Antibody Fv variants against a macro domain-containing protein

The target is a macro domain-containing protein from jawed vertebrates, or possibly one domain of it: DISSMNEKITYVKGDLFACPKTDSLAHCISEDCRMGAGIAVLFKKKFGGVQELLNQQKKSGEVAVLKRDGRYIYYLITKKRASHKPTYENLQKSLEAMKSHCLKNGVTDLSMPRQGNPGS

The starting Fv, with its heavy (H:) and light (L:) chains each numbered sequentially, is: VH: EVQLVQSGAEVKKPGESLKISCKGSGYTFTDYQIGWVRQMPGKGLEWMGIIYPRRSVTRYSPSFQGQVTISADKSISTAYLQWSSLKASDTAMYYCARSPLRNIYAEALGYWGQGTLVTVSS VL: QSVLTQPPSVSGAPGQRVTISCTGSSSNIGADTAVHWYQQLPGTAPKLLIYGDDERPSGVPDRFSGSKSGTSASLAITGLQSEDEADYYCQSRDGSSLGGVFGGGTKLTVL

Here is the predicted structure of the unmutated complex.
Amino acid sequence: DISSMNEKITYVKGDLFACPKTDSLAHCISEDCRMGAGIAVLFKKKFGGVQELLNQQKKSGEVAVLKRDGRYIYYLITKKRASHKPTYENLQKSLEAMKSHCLKNGVTDLSMPRQGNPGS
Amino acid sequence: EVQLVQSGAEVKKPGESLKISCKGSGYTFTDYQIGWVRQMPGKGLEWMGIIYPRRSVTRYSPSFQGQVTISADKSISTAYLQWSSLKASDTAMYYCARSPLRNIYAEALGYWGQGTLVTVSS
Amino acid sequence: QSVLTQPPSVSGAPGQRVTISCTGSSSNIGADTAVHWYQQLPGTAPKLLIYGDDERPSGVPDRFSGSKSGTSASLAITGLQSEDEADYYCQSRDGSSLGGVFGGGTKLTVL
């Protein structure tokens, strides 16, 4: 339970960007970093960094990271192509990679979109 | 202006207890972490531990786990470092420091107190 | 021995460039952790000099810079001045305990 480890995850169903501006953020994308639909479009518009993400060469089950304004923006890599469906296994692995990065870099608060099972 | 003001120097004997304090001002105390650092005379810096005051979560260096207690009273914006039984080897300068950013690098030490000299001798 | 290894001393002439290394392992610097640097002038509390590998707090001149590669980090000081004579410490997070760890410190002498 991450809430007991000095880190707080908040799952947001509405406007994720209404959360405290100091929170680190997370959302899911594909390996190709297209960010062409859904909340990913807003992340792309707000934070940019597509080439920076591509340069990280992350695969499904991993996490890409941007540092912006004293916080991290996490890009959970849950599928190979934008048109593919994520798997629960890849979502779980990418969440674990994100948790590891949070612990190793002293992240205190994180907000992310509320999501169902990754196979949906 | 962020300030951390530590309690004054202490002269103690082995076996005595001690609790030193670090009062933060100029910021929202529960939004940042407070770390403690030991510096023995003529030696380098040693990271002792950190407290996350909002939920009173602590994390200690393995070298200091069980040797000291870090705590905080958020109602008065104060962190504490405490020994139940001092040893002569606890003679050192002790610094508190606040993390530099609200959300990341909690282990880093952005704003430092002036230090509290603790001398333990017979 | 410190988990992070720094040379015990370095020296340089005014105006010169010096670097201070900080060598760790795959379990700390090499484990995707940030490196921070501190300056301690004689008789004073330490001061944060670099955080997050390469970021400078307000008030720190741009002649101080940090970098990280693999399991090592480096602090570079250009345009060396007599006021830079101090002890310098690196810090990272230990990947196992998740607590901070300091290097052993480097005394910089300005000749």
């Amino acid at each position: 339970d991450i809430s007991s480890m000095n880190e707080k995850i908040t799952y947001v169903k509405g406007d994720l960007f209404a959360c405290p501006k100091t929170d680190s953020l997370a959302h899911c994308i594909s390996e190709d970093c297209r960010m062409g639909a859904g909340i990913a479009v807003l992340f792309k518009k707000k934070f940019g960094g597509v080439q920076e993400l591509l340069n990280q060469q992350k695969k499904s089950g991993e996490v890409a990271v941007l540092k912006r304004d004293g916080r991290y923006i996490y890009y959970l890599i849950t599928k190979k192509r934008a048109s593919h469906k994520p798997t629960y296994e890849n979502l779980q692995k990418s969440l674990e990679a994100m948790k590891s990065h949070c612990l190793k870099n002293g992240v205190t608060d994180l907000s992310m979109p509320r999501q169902g099972n990754p196979g949906s | 202006e962020v300030q951390l003001v530590q309690s004054g120097a202490e002269v103690k004997k082995p076996g005595e207890s001690l609790k030193i304090s670090c009062k933060g001002s100029g910021y929202t105390f529960t939004d940042y972490q407070i770390g403690w650092v030991r510096q023995m005379p003529g030696k380098g810096l040693e990271w002792m531990g950190i407290i996350y005051p909002r939920r009173s979560v602590t994390r200690y260096s393995p070298s200091f786990q069980g040797q000291v207690t870090i705590s905080a009273d958020k109602s008065i914006s104060t962190a504490y470092l405490q020994w139940s039984s001092l040893k002569a080897s606890d003679t050192a300068m002790y610094y508190c420091a606040r993390s530099p950013l609200r959300n990341i690098y909690a282990e880093a030490l952005g704003y430092w107190g002036q230090g509290t000299l603790v001398t333990v001798s017979s | 021995q410190s988990v992070l290894t720094q040379p015990p001393s370095v020296s340089g002439a005014p105006g010169q460039r010096v670097t201070i290394s900080c060598t760790g392992s795959s379990s700390n610097i090499g484990a995707d952790t940030a490196v921070h640097w501190y300056q301690q002038l004689p008789g004073t509390a330490p001061k944060l000099l670099i955080y997050g590998d390469d970021e400078r707090p307000s008030g720190v001149p741009d002649r101080f810079s940090g970098s990280k590669s693999g399991t090592s980090a480096s602090l570079a000081i250009t345009g060396l001045q007599s006021e830079d004579e101090a002890d310098y410490y690196c810090q990272s997070r230990d990947g196992s305990s998740l607590g901070g760890v300091f290097g052993g410190g480097t005394k910089l002498t300005v000749l």

All structures and outcomes below come from a structural model and are plausible predictions that no experiment has checked.

The first mutant is H:V57D, in CDR-H2, where the valine rests against target N6. By the model, it is more likely to bind than the starting Fv. The aspartate lies near target E7, a pairing of like charges that hardly explains the gain. The benefit may come from its neighbors: H:Y52 leaves target N6 to hydrogen-bond with target D109, and H:R55 bonds to the backbone of target T108, although it also approaches the positive target K8. This mutant becomes the template, the design on which further mutations are made.

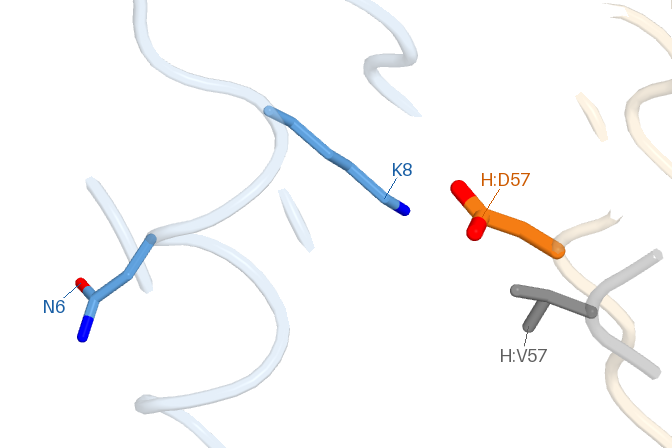
H:V57D is shown near target N6 and K8, with the old side chain in gray, the new one in orange and target residues in blue. Each close-up shows one of several predicted models, with close polar atoms joined by dashes; only those that persist from model to model count as bonds in the text.

L:R93F replaces a CDR-L3 arginine that lies against target K104. The model finds this mutant less likely to bind, so the template is kept. The phenylalanine contacts target L103 and K104, but the backbone of L:D32 loses its hydrogen bond to target N105, and L:L98 parts from target L103. In this template, those losses may outweigh what the ring adds.

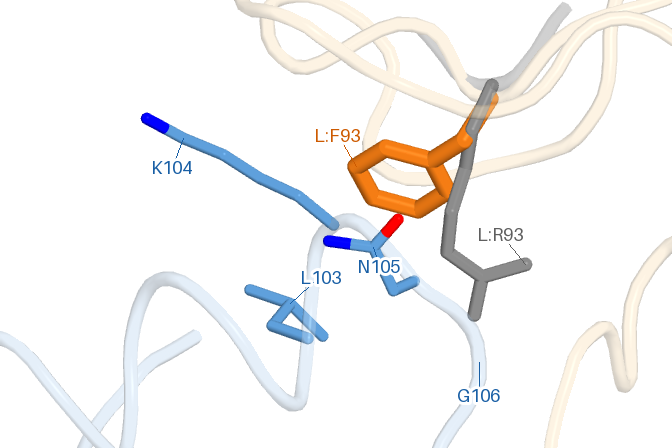
L:R93F is shown with target L103, K104, N105 and G106.

In CDR-H3, H:E107Y exchanges a glutamate that only grazes target N105 and G106 for tyrosine. Predicted binding becomes far less likely, and the glutamate stays. The model cannot place the mutant on the target with confidence, so there are no new contacts to interpret. One possibility is that the bulky ring, or the loss of charge, disturbs the shape of the loop.

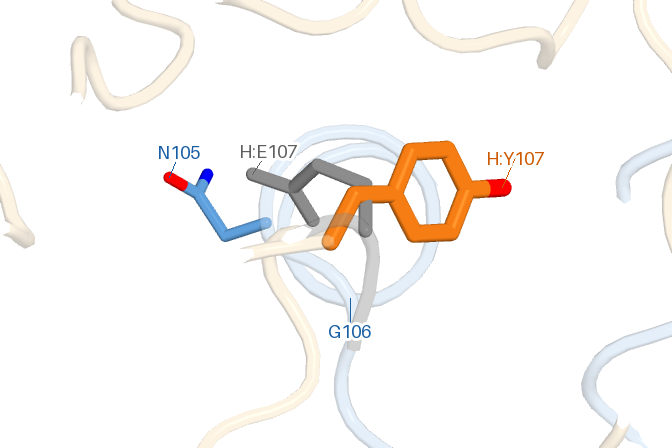
H:E107Y is laid onto the template's pose beside target N105 and G106.

H:I104T alters a CDR-H3 isoleucine nestled among target K67, G70, R71 and Y72. This mutant is far less likely to bind, according to the model, and is set aside. No dependable complex emerges. A tyrosine ring and the long stems of lysine and arginine offer nonpolar surface, which the smaller, more polar threonine probably covers poorly.

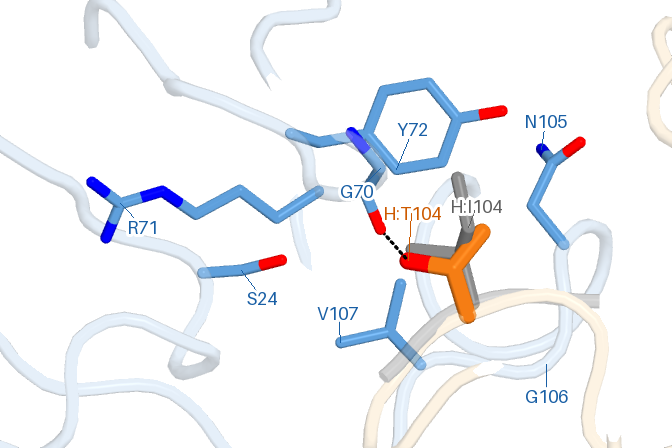
H:I104T is shown among target residues including G70, R71 and Y72.

L:A34L enlarges a CDR-L1 alanine that makes glancing contact with target N105. The predicted chance of binding falls, and the alanine is retained. Leucine does pack against target N105, but the backbone bond from L:D32 to that residue disappears, as does the contact of H:I104 with target K67. The extra bulk seems to gain one contact by displacing others.

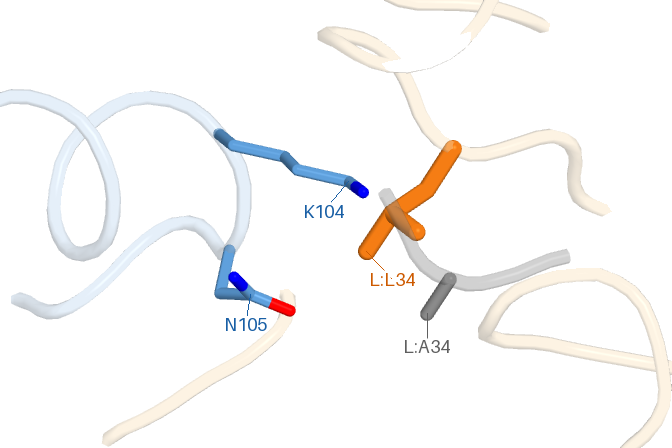
L:A34L is shown next to target K104 and N105.

H:I104V returns to the isoleucine that contacts target K67, G70, R71 and Y72. The model rates the valine mutant far less likely to bind than the template, which stays unchanged. Its position on the target is uncertain. Valine keeps the branching and nonpolar character of isoleucine but is one carbon smaller, so polarity alone is unlikely to explain the threonine result. Both mutants suggest that this site needs the full reach of isoleucine.

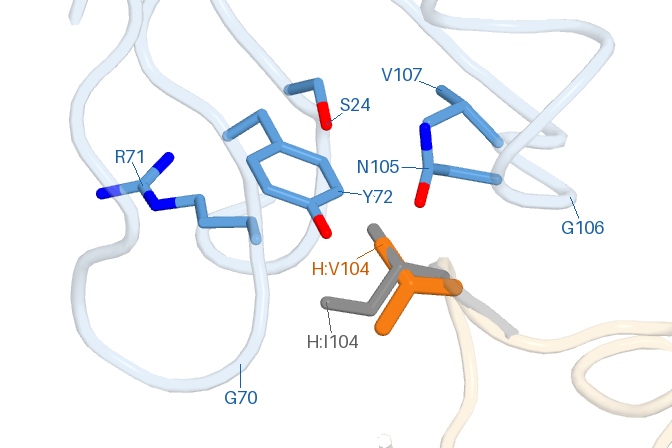
H:I104V appears with nearby target residues, including G70, R71, Y72 and V107.

H:L101W puts tryptophan in place of a CDR-H3 leucine that just brushes target G70. Binding is far less likely in the model, and the mutation is dropped. Without a reliable pose the cause is unclear, but the large indole ring may crowd the target's loop or distort CDR-H3 itself.

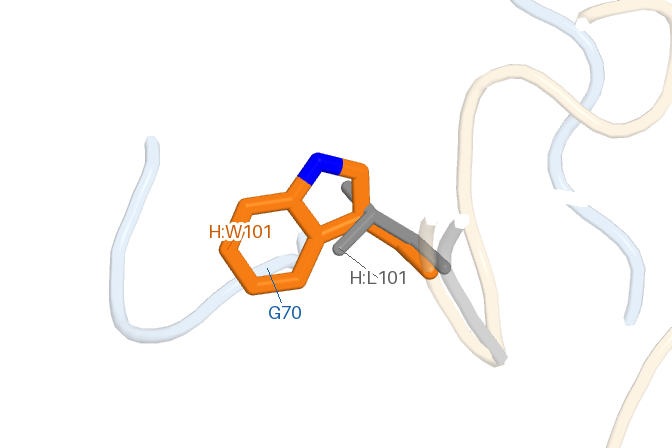
H:L101W is shown beside target G70.

H:N103L changes a CDR-H3 asparagine that hydrogen-bonds to the backbone of target T22, S24 and D109 and to the side chains of target S24 and T108. It also lies against target T22 and D23, and its own backbone pairs with that of target T108. By the model, the mutant is far less likely to bind, so the asparagine remains. No trustworthy arrangement is found for the complex. Leucine is similar in size but has no amide, and would presumably leave the target's polar groups covered without partners.

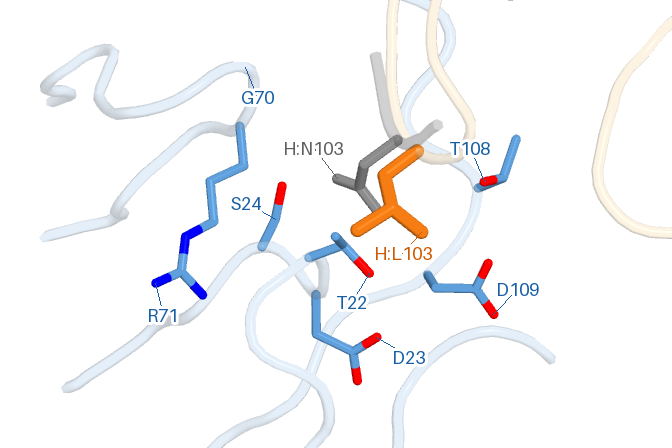
H:N103L is shown among target residues including T22, D23, S24, T108 and D109.

L:G30A adds a methyl group to a CDR-L1 glycine that has no lasting contact with the target. The model judges this mutant more likely to bind. The alanine also stays clear of the target, but nearby L:D32 gains a salt bridge with target K104, and H:N103 now touches target R71. Meanwhile, H:R59 replaces H:R55 as the positive charge close to target K8. Alanine restricts the backbone more than glycine does, which may steady the loop with L:D32 facing its partner. The template now carries H:V57D/L:G30A.

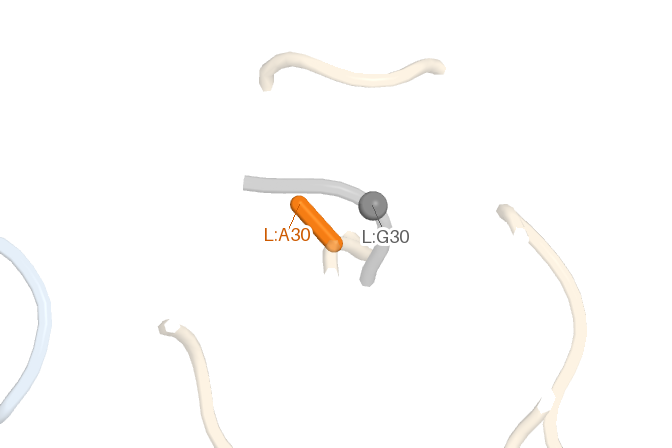
L:G30A is shown with no target residue close enough to be drawn.

H:E107Y is next made on this template, where the glutamate lightly touches target G106. The mutant is again predicted to be far less likely to bind and is not kept. This time the tyrosine can be seen packing on target G106, and H:R54 gains a salt bridge with target D109. However, H:Q33 loses contact with target T108, and H:N103 trades contacts at target D23 and the S24 backbone for others at target T108 and D109. The ring may therefore nudge the asparagine out of its preferred seat.

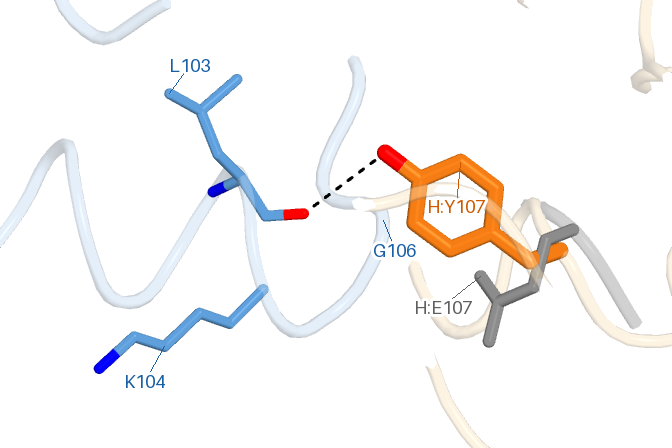
H:E107Y is shown with target L103, K104 and G106.

H:N103I substitutes isoleucine for the asparagine bonded to target T22, S24, T108 and D109. The modelled likelihood of binding drops sharply, and the template stands. As with leucine, the model settles on no clear pose. Two differently shaped nonpolar side chains fare alike, which points to the amide's hydrogen bonds as the feature that matters.

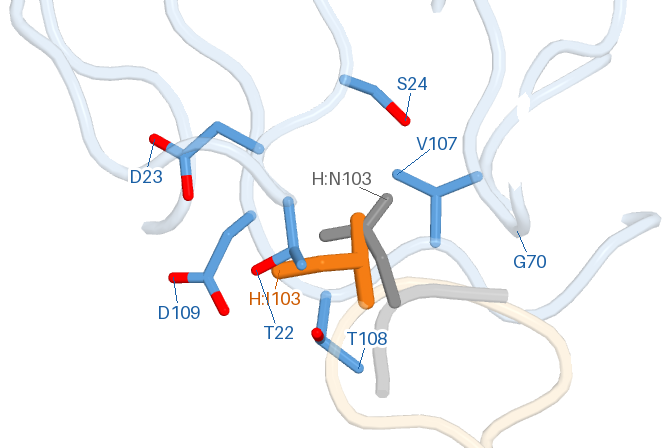
H:N103I appears with target residues including T22, S24, T108 and D109.

L:R93E reverses the charge of the CDR-L3 arginine, which in this template rests on target L103 and K104 and hydrogen-bonds to the L103 backbone. The model makes the mutant far less likely to bind, and it is discarded. No convincing complex forms. Although an acid might seem a good partner for target K104, glutamate offers less packing surface and could repel L:D32, which already pairs with that lysine.

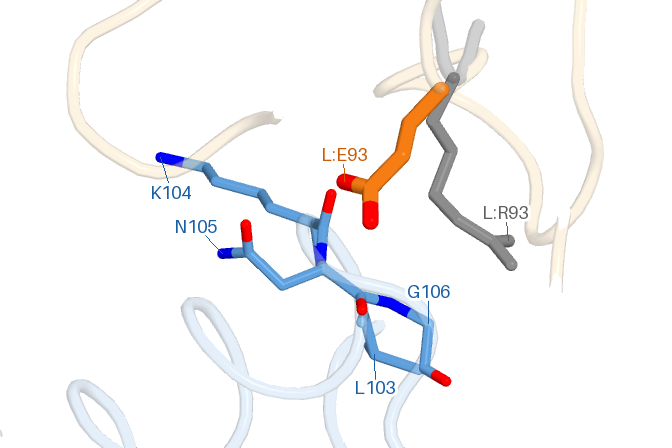
L:R93E is laid onto the template's pose near target L103, K104, N105 and G106.

L:R93D places aspartate at the same position, where arginine contacts target L103 and K104. This mutant too is far less likely to bind by the model, leaving the template as it is. Its placement is unresolved. Aspartate is shorter still than glutamate, and the two results suggest that a small, negative side chain suits this patch poorly.

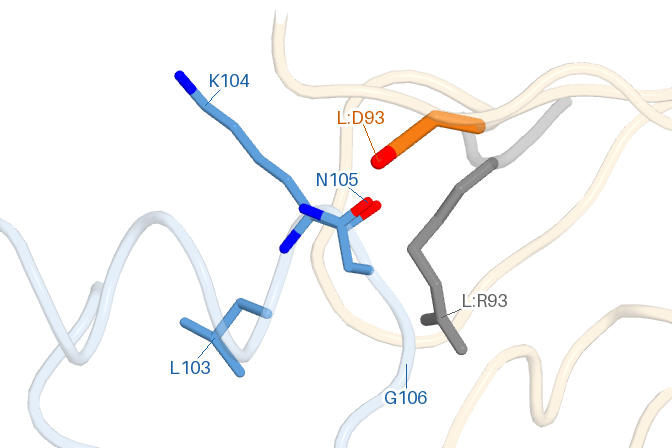
L:R93D is overlaid on the template's pose with target L103, K104, N105 and G106.

L:R93F now replaces that arginine, with its contacts to target L103 and K104, in the presence of L:G30A. Here the model finds the mutant more likely to bind. The ring preserves packing on both target residues without the arginine's hydrogen bond. Elsewhere, H:N103 bonds to the target T108 side chain through its backbone instead of its amide, while H:Q33 and L:L98 lose packing on target T108 and L103, respectively. The earlier L:R93F mutant differs only in lacking L:G30A, and it lost the bond between L:D32 and target N105 that survives here. A steadier CDR-L1 may be what accommodates the ring. The template becomes H:V57D/L:G30A/L:R93F.

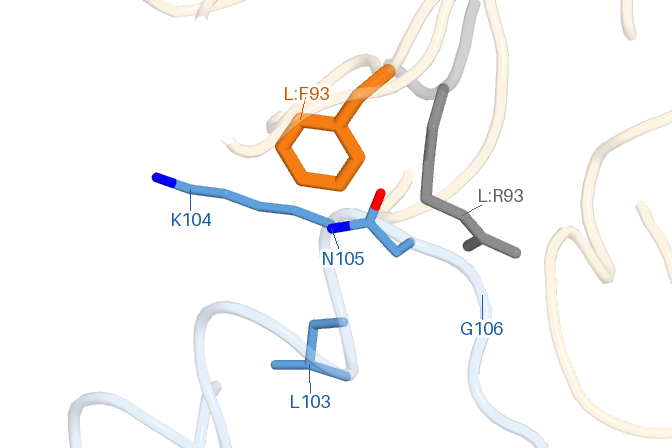
L:R93F is shown beside target L103, K104, N105 and G106.

L:G52W introduces tryptophan at a CDR-L2 glycine that is only just in contact with target K67. Binding is predicted to be far less likely, so the glycine is kept. The tryptophan lies against target K67, and H:R54 gains a salt bridge with target D109, but H:I104 loses target K67 and H:N103 loses target R71. As with L:A34L, added light-chain bulk appears to loosen the fit of CDR-H3.

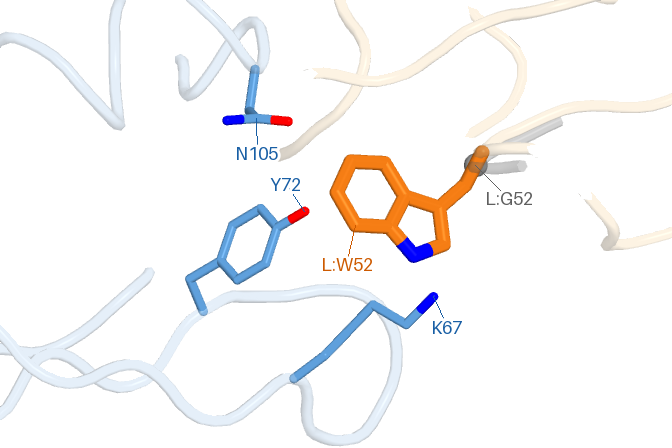
L:G52W is shown with target K67, Y72 and N105.

The best design of the series is H:V57D/L:G30A/L:R93F. By the model, it is far more likely to bind than the starting Fv, and its interface is predicted with confidence. Its sequence is: VH: EVQLVQSGAEVKKPGESLKISCKGSGYTFTDYQIGWVRQMPGKGLEWMGIIYPRRSDTRYSPSFQGQVTISADKSISTAYLQWSSLKASDTAMYYCARSPLRNIYAEALGYWGQGTLVTVSS VL: QSVLTQPPSVSGAPGQRVTISCTGSSSNIAADTAVHWYQQLPGTAPKLLIYGDDERPSGVPDRFSGSKSGTSASLAITGLQSEDEADYYCQSFDGSSLGGVFGGGTKLTVL

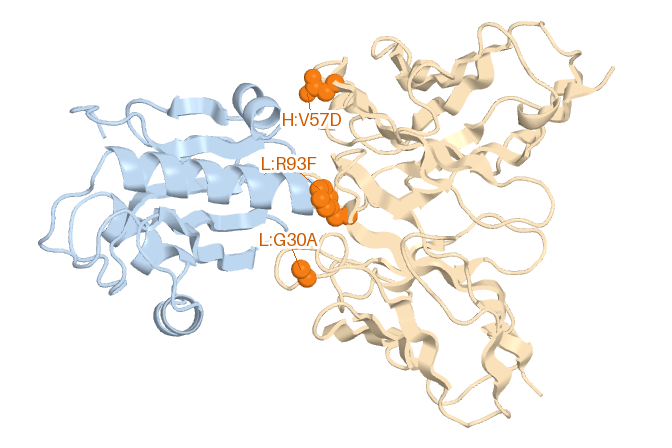
The whole complex is shown with the target in pale blue, the Fv in pale orange and the side chains of H:V57D/L:G30A/L:R93F as orange spheres.

Against this target, the predictions favor an interface carried by CDR-H3. They call for asparagine at H:103, to bond with the backbone around target T22, S24 and D109, and isoleucine at H:104, to cover target K67, G70, R71 and Y72. H:Y105 and H:A106 add backbone bonds along target N105 and G106, and salt bridges join H:R55, L:D32 and L:E55 to target D109, K104 and K67, respectively, although none of these binder residues is varied here.

Around that core, the model prefers aspartate to valine at H:57 and alanine to glycine at L:30. It favors phenylalanine at L:93, against target L103 and K104, only when that alanine is present. It disfavors nonpolar replacements at H:103, smaller side chains at H:104, acids at L:93, and added bulk at H:101, H:107, L:34 and L:52, where a light contact does not appear to mean there is room to fill.